# Fitting a minibinder to a winged helix-turn-helix regulator

How can one small protein cover greasy side chains, pair with exposed backbone and accommodate charged neighbours all at once? That is the problem posed by this site on a winged helix-turn-helix transcriptional regulator from Sphingomonadales. All structures and binding effects described here come from computation, not from measurement.

Target sequence: MERKSIKDLAVTLDKAEAVLNEIRAASGFDILGPKPTAPGLRRIETAVEAAERAYKDRRKRAEEFDDALFGEPAWDILLDMFIHQSRSEEVTVKSACIGSGAPNTTALRWLKVLENYGLIQSKPDPNDQRRRLLALTAEGFEAMTRYLEAIAR

Starting binder, 68 residues: QKPLHLPIIITKDKKQEPGLPKLMRQIARKLQELGENFRVQFTVYDKDDGDFKIYPFKITKDKVELLQ

Backbone model:
Amino acid sequence: MERKSIKDLAVTLDKAEAVLNEIRAASGFDILGPKPTAPGLRRIETAVEAAERAYKDRRKRAEEFDDALFGEPAWDILLDMFIHQSRSEEVTVKSACIGSGAPNTTALRWLKVLENYGLIQSKPDPNDQRRRLLALTAEGFEAMTRYLEAIAR
Amino acid sequence: QKPLHLPIIITKDKKQEPGLPKLMRQIARKLQELGENFRVQFTVYDKDDGDFKIYPFKITKDKVELLQ
């Protein structure tokens, strides 16, 4: 399926943001969604699509260079979590460690650091006591959204 | 036709919990009126206990559907 034109995507996202603004004002709920398109700028991808591209590009780089040279496990965790959370896919401690591209003990250490920075949080899985579920905090998700929208093409 | 994925964050307290389902449906219906297909991921944070839940909606011309 071809991507909609640049003009169509920006218009659709701006209309969606206007919907959120209207309902936010009427309801008093704290609602965060896509940002208005900056005047004179256009988009060809969403924040989620930018995250997928960034993650894929980093994995593609690993085909040519040893990850020991450039590893950023915390960043890969944040990208992976943003993508899955945006797709309603659960993230576990185990899956996030895999998504980090780092050895398990290194990945676990970075999860703790991210949690201490208030960027992610965890809870026991109510359906499987052996698992912990992860999500970006509201602060972490907002920061990721701002960054990804700034680099989205 | 691929839908447009929209992550939406709602932060609420416990007093707002009863109004949450209506809020999500109101947003989804308004988005439906735009005439595009959406996949809307509501991530809802409870600011009192830090819990979170995810509510995925599929929005097409013909329906608004909570998945799962």
């Amino acid at each position: 399926m071809e991507r909609k034109s640049i003009k169509d995507l920006a218009v659709t996202l701006d209309k969606a943001e206007a919907v959120l603004n209207e309902i936010r004002a009427a309801s008093g709920f704290d609602i965060l969604g896509p940002k208005p398109t900056a005047p004179g700028l256009r988009r060809i991808e969403t924040a989620v699509e930018a995250a997928e591209r960034a993650y894929k590009d980093r994995r593609k780089r690993a085909e040519e260079f040893d990850d020991a040279l450039f590893g950023e496990p915390a960043w890969d965790i944040l990208l992976d979590m943003f993508i899955h959370q945006s797709r309603s896919e659960e993230v576990t401690v185990k899956s996030a460690c895999i998504g980090s591209g780092a050895p398990n003990t290194t990945a676990l250490r970075w999860l703790k650091v991210l949690e201490n920075y208030g960027l992610i949080q965890s809870k026991p899985d109510p359906n499987d006591q052996r698992r912990r579920l992860l999500a970006l905090t509201a602060e972490g998700f907002e920061a990721m959204t701002r960054y990804l929208e700034a680099i989205a093409r | 036709q691929k839908p447009l994925h929209l992550p939406i964050i709602i932060t609420k307290d416990k007093k707002q919990e009863p109004g949450l389902p209506k809020l999500m449906r109101q947003i989804a219906r308004k988005l439906q009126e735009l005439g595009e297909n959406f996949r809307v991921q509501f991530t809802v944070y409870d600011k009192d206990d830090g819990d979170f839940k995810i509510y995925p909606f599929k929005i097409t011309k013909d329906k608004v559907e909570l998945l799962q």

The binder meets the target with three strands and a helix. Each round changes the binder and compares it with the baseline, the best design so far.

## The first strand and the helix

Problem 1. Are L4F, I10M and F38G together bad news for binding?

Solution. Yes, binding is predicted to weaken. Binder Leu4 rests on target Leu9 and Thr12, whereas Phe4 only grazes Thr12. Glycine at 38 gives up the ring that also covers Thr12. Met10 keeps target Phe29 and adds Ile31. Uncovering the Thr12 patch may be the cost, but no single change can be blamed.

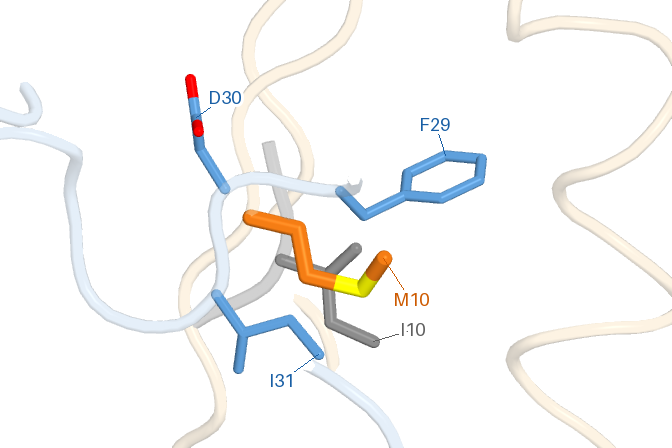
I10M beside target Phe29, Asp30 and Ile31, with the old side chain gray, the new one orange and target residues blue. Only one of the repeated predictions is pictured each time, with dashes for its possible hydrogen bonds; the description keeps to bonds found in a majority of the models.

Problem 2. Would ordering L23V give me a better binder?

Solution. No, the prediction is an equivalent binder. In the binder's helix, the shorter Val23 keeps target Phe29 but loses Ile31. Binder Ile27 now reaches Ile31, which may compensate. The baseline stays.

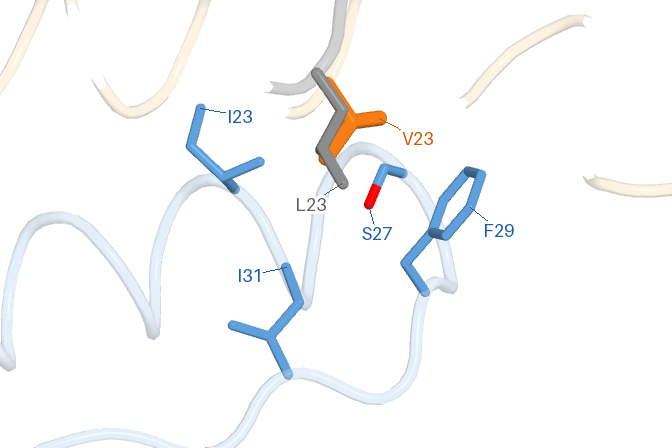
L23V with target Ile23, Ser27, Phe29 and Ile31.

Problem 3. What is the expected binding outcome of I10N?

Solution. Probably unchanged binding. The polar Asn10 in the first strand touches target Ile31 instead of Phe29, and binder Thr11 loses its backbone hydrogen bond to target Asp30. The contacts do not explain why this costs so little.

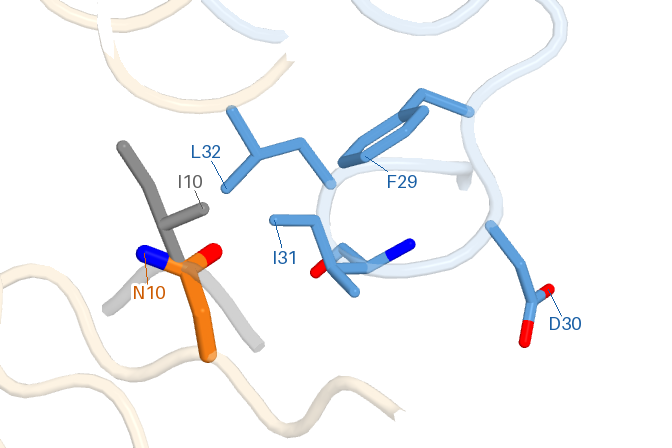
I10N with target Phe29, Asp30, Ile31 and Leu32.

Problem 4. Would I10Y with K30F tighten or loosen the grip on the target?

Solution. The prediction is a far looser grip, with no reliable placement of the binder. In the baseline, binder Ile10 touches target Phe29, while Lys30 lies along target Val19 and Ile23 and forms a salt bridge with Glu22. Phenylalanine cannot make that bridge, and either new ring might crowd the interface, but these explanations remain guesses.

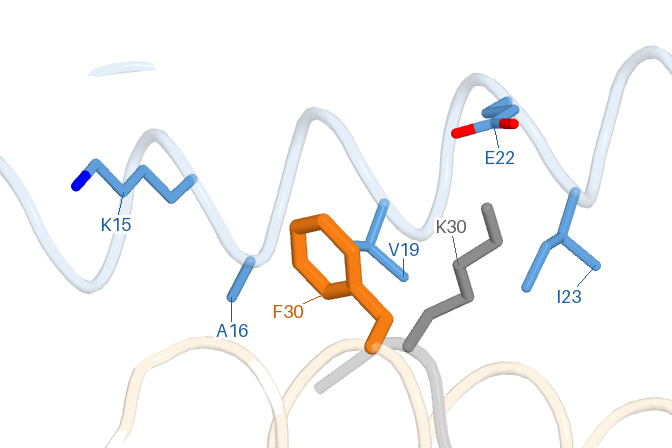
K30F overlaid on the baseline pose, with target Lys15, Ala16, Val19, Glu22 and Ile23.

Problem 5. Identify the impact of Q26L on binding strength.

Solution. Predicted strength is essentially unaffected. Gln26 in the binder's helix only brushes target Ile23, and leucine settles against it. The pairing is chemically sensible, but perhaps too peripheral to matter.

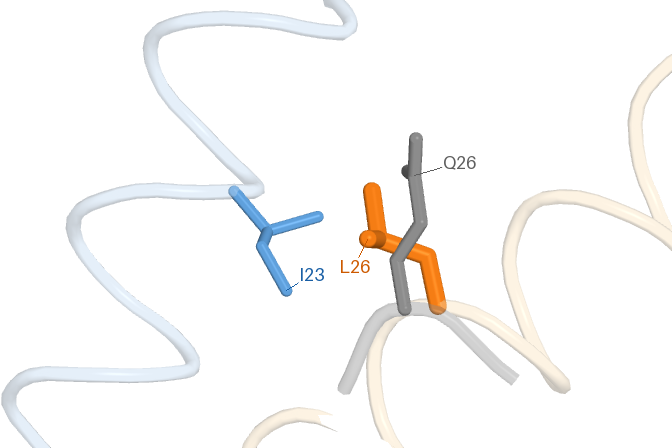
Q26L beside target Ile23.

Problem 6. Is combining K12E and L23W bad news for binding?

Solution. No, it is predicted to be neither good nor bad. Binder Lys12 touches target Phe29, while Glu12 finds no lasting partner. Trp23, like Val23, retains Phe29 and loses Ile31. Position 23 seems to accept hydrophobic side chains of quite different sizes.

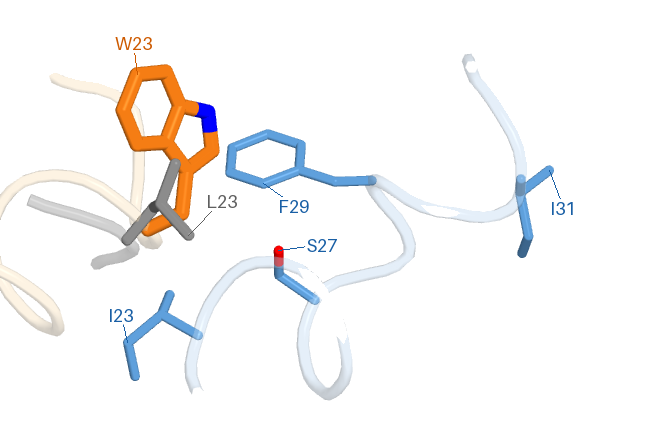
L23W with target Ile23, Ser27, Phe29 and Ile31.

Problem 7. Would ordering L6H with L20I give me a better binder?

Solution. No, a far worse one is predicted. Both binder leucines make only glancing contact. His6 presses against target Ala16, Leu20 and Pro34, and Ile20 against target Phe29. Meanwhile, binder Tyr45 loses its hydrogen bond to the backbone of target Leu136. Placing a polar ring among nonpolar residues may be costly, although histidine is not tested alone.

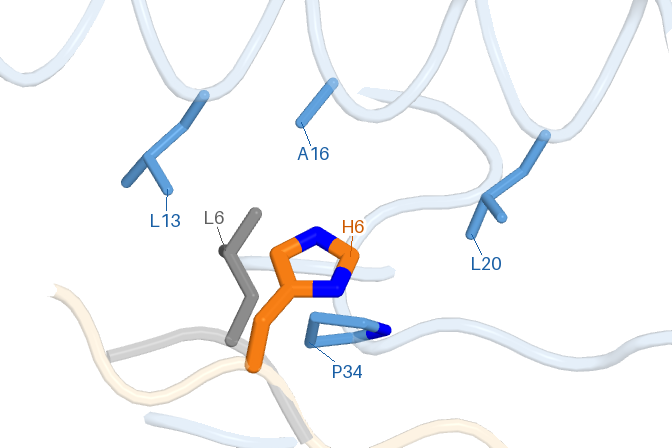
L6H with target Leu13, Ala16, Leu20 and Pro34.

Problem 8. What is the expected binding outcome of L20I alone?

Solution. Probably diminished binding. Binder Ile20 again sits closer to target Phe29, but binder Lys12 loses that ring and Tyr45 loses target Ala138. Isoleucine branches near the backbone and may fit this helix less well. The predicted loss is smaller than in round 7, suggesting that L6H adds harm there.

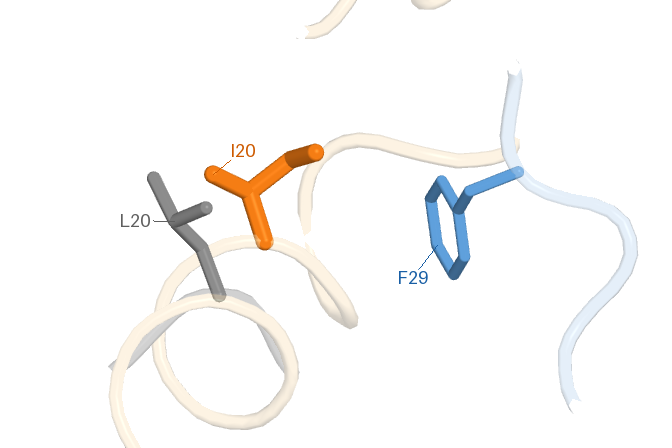
L20I beside target Phe29.

## The outer strands, the central patch and the tail

Problem 9. Would F52V tighten or loosen the grip?

Solution. Loosen it, according to the prediction. Phe52, in the binder's third strand, spreads over target Gln121, Lys123, Leu133, Leu134 and Ala135, and its backbone hydrogen-bonds to Lys123. Val52 touches and hydrogen-bonds to Gln121 only. Valine appears too small to cover these target strands.

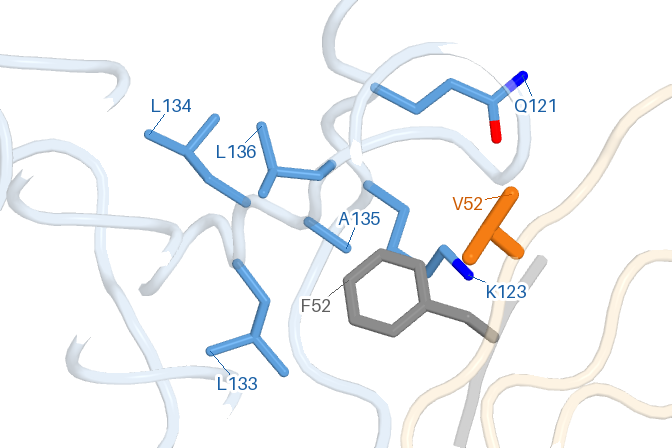
F52V with target Gln121, Lys123, Leu133, Leu134, Ala135 and Leu136.

Problem 10. Identify the impact of I8L with G19M on binding strength.

Solution. Predicted strength decreases. Ile8, in the binder's first strand, rests against target Leu20, whereas Leu8 merely skims target Leu32 and Gly33. In the helix, Met19 reaches target Phe29, which glycine hardly meets. Losing the Leu20 contact may outweigh that gain, but the changes are not separated.

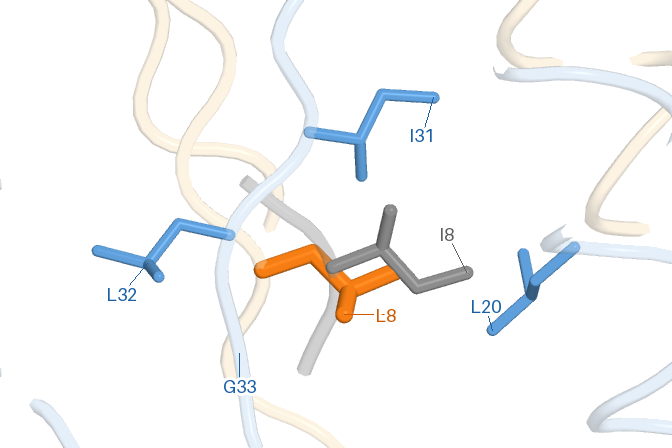
I8L with target Leu20, Ile31, Leu32 and Gly33.

Problem 11. Is Q68H bad news for binding?

Solution. Neither good nor bad, by prediction. At the binder's C-terminus, neither glutamine nor histidine holds any lasting contact with the target, so little effect is expected.

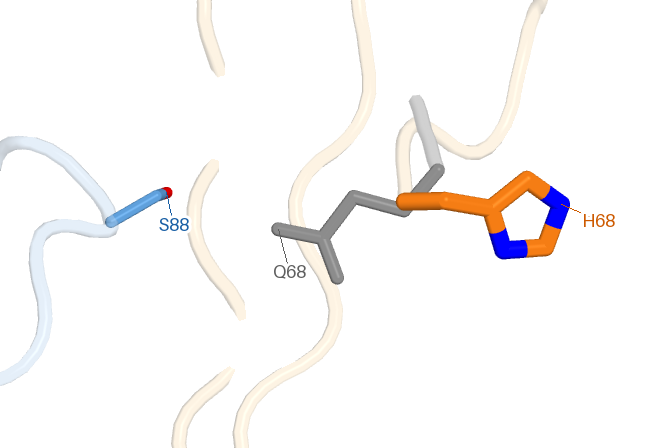
Q68H with target Ser88.

Problem 12. Would ordering Q41S with F52I give me a better binder?

Solution. No, a worse binder is predicted. Ser41, in the second strand, keeps glutamine's contact with target Ser88 and adds a backbone hydrogen bond to it. Ile52 touches target Gln121, Ser122 and Ala135 but loses Lys123, Leu133 and Leu134. The salt bridge from binder Asp51 to target Lys123 also disappears. Given round 9, the missing ring is the likelier cause.

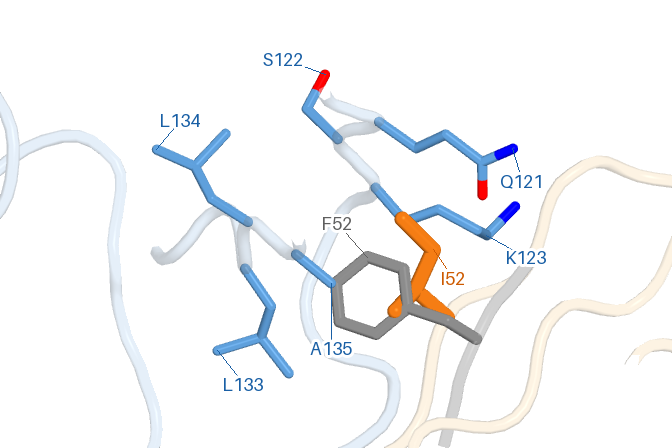
F52I with target Gln121, Ser122, Lys123, Leu133, Leu134 and Ala135.

Problem 13. What is the expected binding outcome of F52E?

Solution. Probably diminished binding. Binder Glu52 keeps none of the ring's contacts, even though target Lys123 offers an opposite charge. The binder shifts, and its Pro7 and Ile9 leave target Phe141. This patch seems to need broad nonpolar coverage more than a charge partner. The starting design remains the baseline.

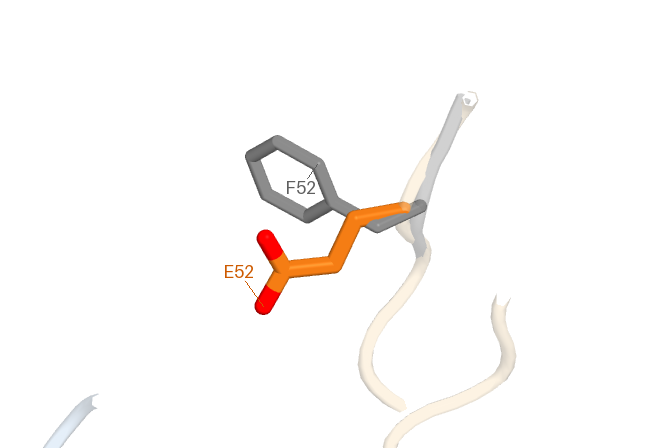
F52E with the earlier binder overlaid on the variant's pose, with no target residue near enough to draw.

## Around target Ser88, Lys123 and Phe29

Problem 14. Would Q41N tighten or loosen the grip?

Solution. The prediction is a tighter grip. Binder Asn41 touches target Ser88 just as glutamine does. The shorter amide may suit this polar stretch, but the contacts offer no clear explanation. Q41N enters the baseline.

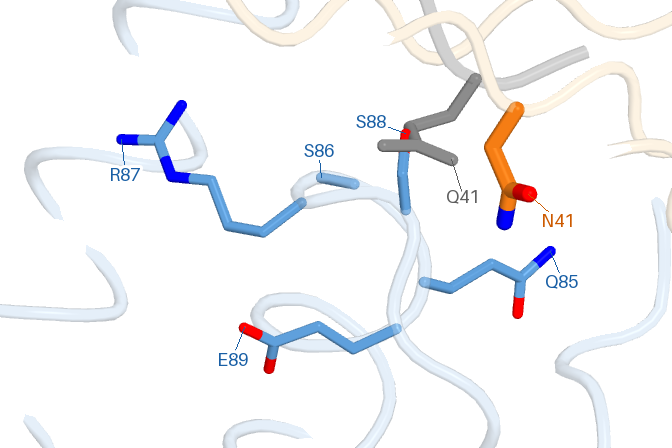
Q41N with target Gln85, Ser86, Arg87, Ser88 and Glu89.

Problem 15. Identify the impact of K14E, L23V and F52W together on binding strength.

Solution. Predicted strength increases. Binder position 14 has no lasting target contact with either charge, and Val23 again keeps target Phe29 while losing Ile31. Trp52 preserves phenylalanine's contacts with target Gln121 through Lys123 and Leu133 through Ala135, including the backbone hydrogen bond. Its larger ring may cover the patch more fully, but the gain belongs to the combination. All three changes are carried forward.

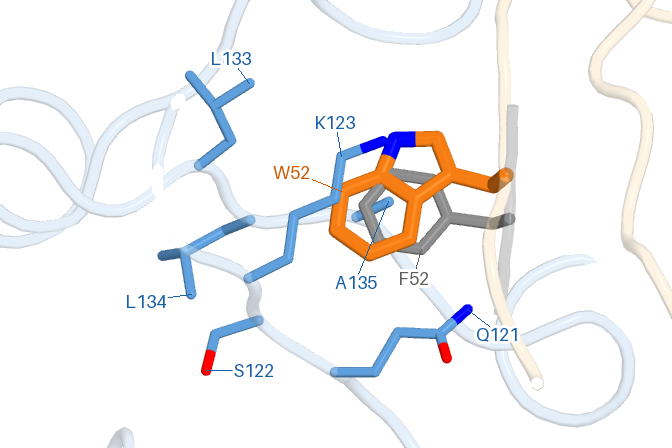
F52W with target Gln121, Ser122, Lys123, Leu133, Leu134 and Ala135.

Problem 16. Is G19Q bad news for binding?

Solution. No, the predicted effect is neutral. Binder Gln19 reaches target Phe29, which glycine only skirts. As with Met19 and Ile20, extra contact with this ring comes without a predicted gain. The baseline keeps glycine.

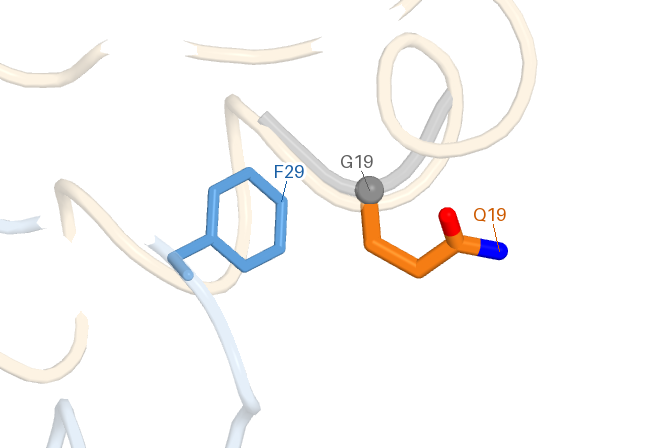
G19Q beside target Phe29.

Problem 17. Would ordering R29E with I54F give me a better binder?

Solution. Yes, a better binder is predicted. Position 29 in the binder's helix stays clear of the target. In the third strand, Ile54 only grazes target Gln85 and Ser88, whereas Phe54 lies across both and extends to Glu89 and Glu90. A flat ring can rest on the carbon portions of polar residues, which may explain the gain, although the charge reversal could also contribute. Both changes are kept.

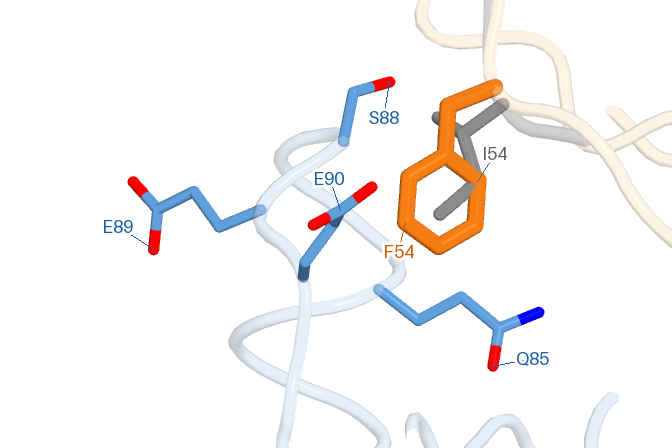
I54F with target Gln85, Ser88, Glu89 and Glu90.

## What this target wants

The best design comes from round 17 and carries K14E, L23V, R29E, Q41N, F52W and I54F. It is predicted to bind far better than the start, with a confidently modelled interface.

Final sequence: QKPLHLPIIITKDEKQEPGLPKVMRQIAEKLQELGENFRVNFTVYDKDDGDWKFYPFKITKDKVELLQ

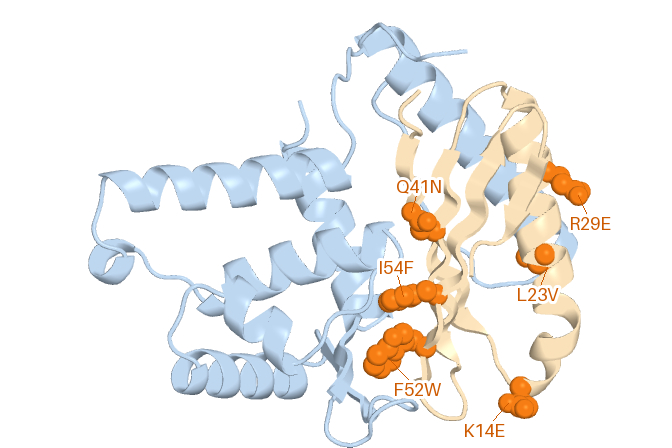
The final complex, with the target pale blue, the binder pale orange and side chains that differ from the start as orange spheres.

The predictions favor a large aromatic residue at binder position 52, covering the target strands around Lys123 and Leu133, with Asp51 beside it to pair with Lys123. They favor asparagine at 41, which in the final model hydrogen-bonds to the backbone of target Ser86. Phenylalanine at 54, spanning target Gln85 and Ser88 through Glu90, also appears helpful, though it is not tested alone.

The rest of the modelled interface rests on retained residues. Binder Ile9 and Thr11 pair backbone to backbone with target Leu32 and Asp30, and Tyr45 hydrogen-bonds to target Gln85 and Leu136. Nonpolar binder residues Leu4, Ile8, Ile27, Leu31 and Phe38 cover the target helix from Leu9 to Ile23, while binder Lys30 bridges to target Glu22. Binder positions 23, 26 and 68 tolerate the substitutions tried.

The predictions argue against smaller aliphatic or acidic side chains at binder position 52 and against isoleucine at 20, especially with histidine at 6. They also disfavor the tested combinations that put rings at both 10 and 30, uncover target Thr12 or give up the Ile8 contact. Adding contacts to target Phe29 is not enough to improve predicted binding.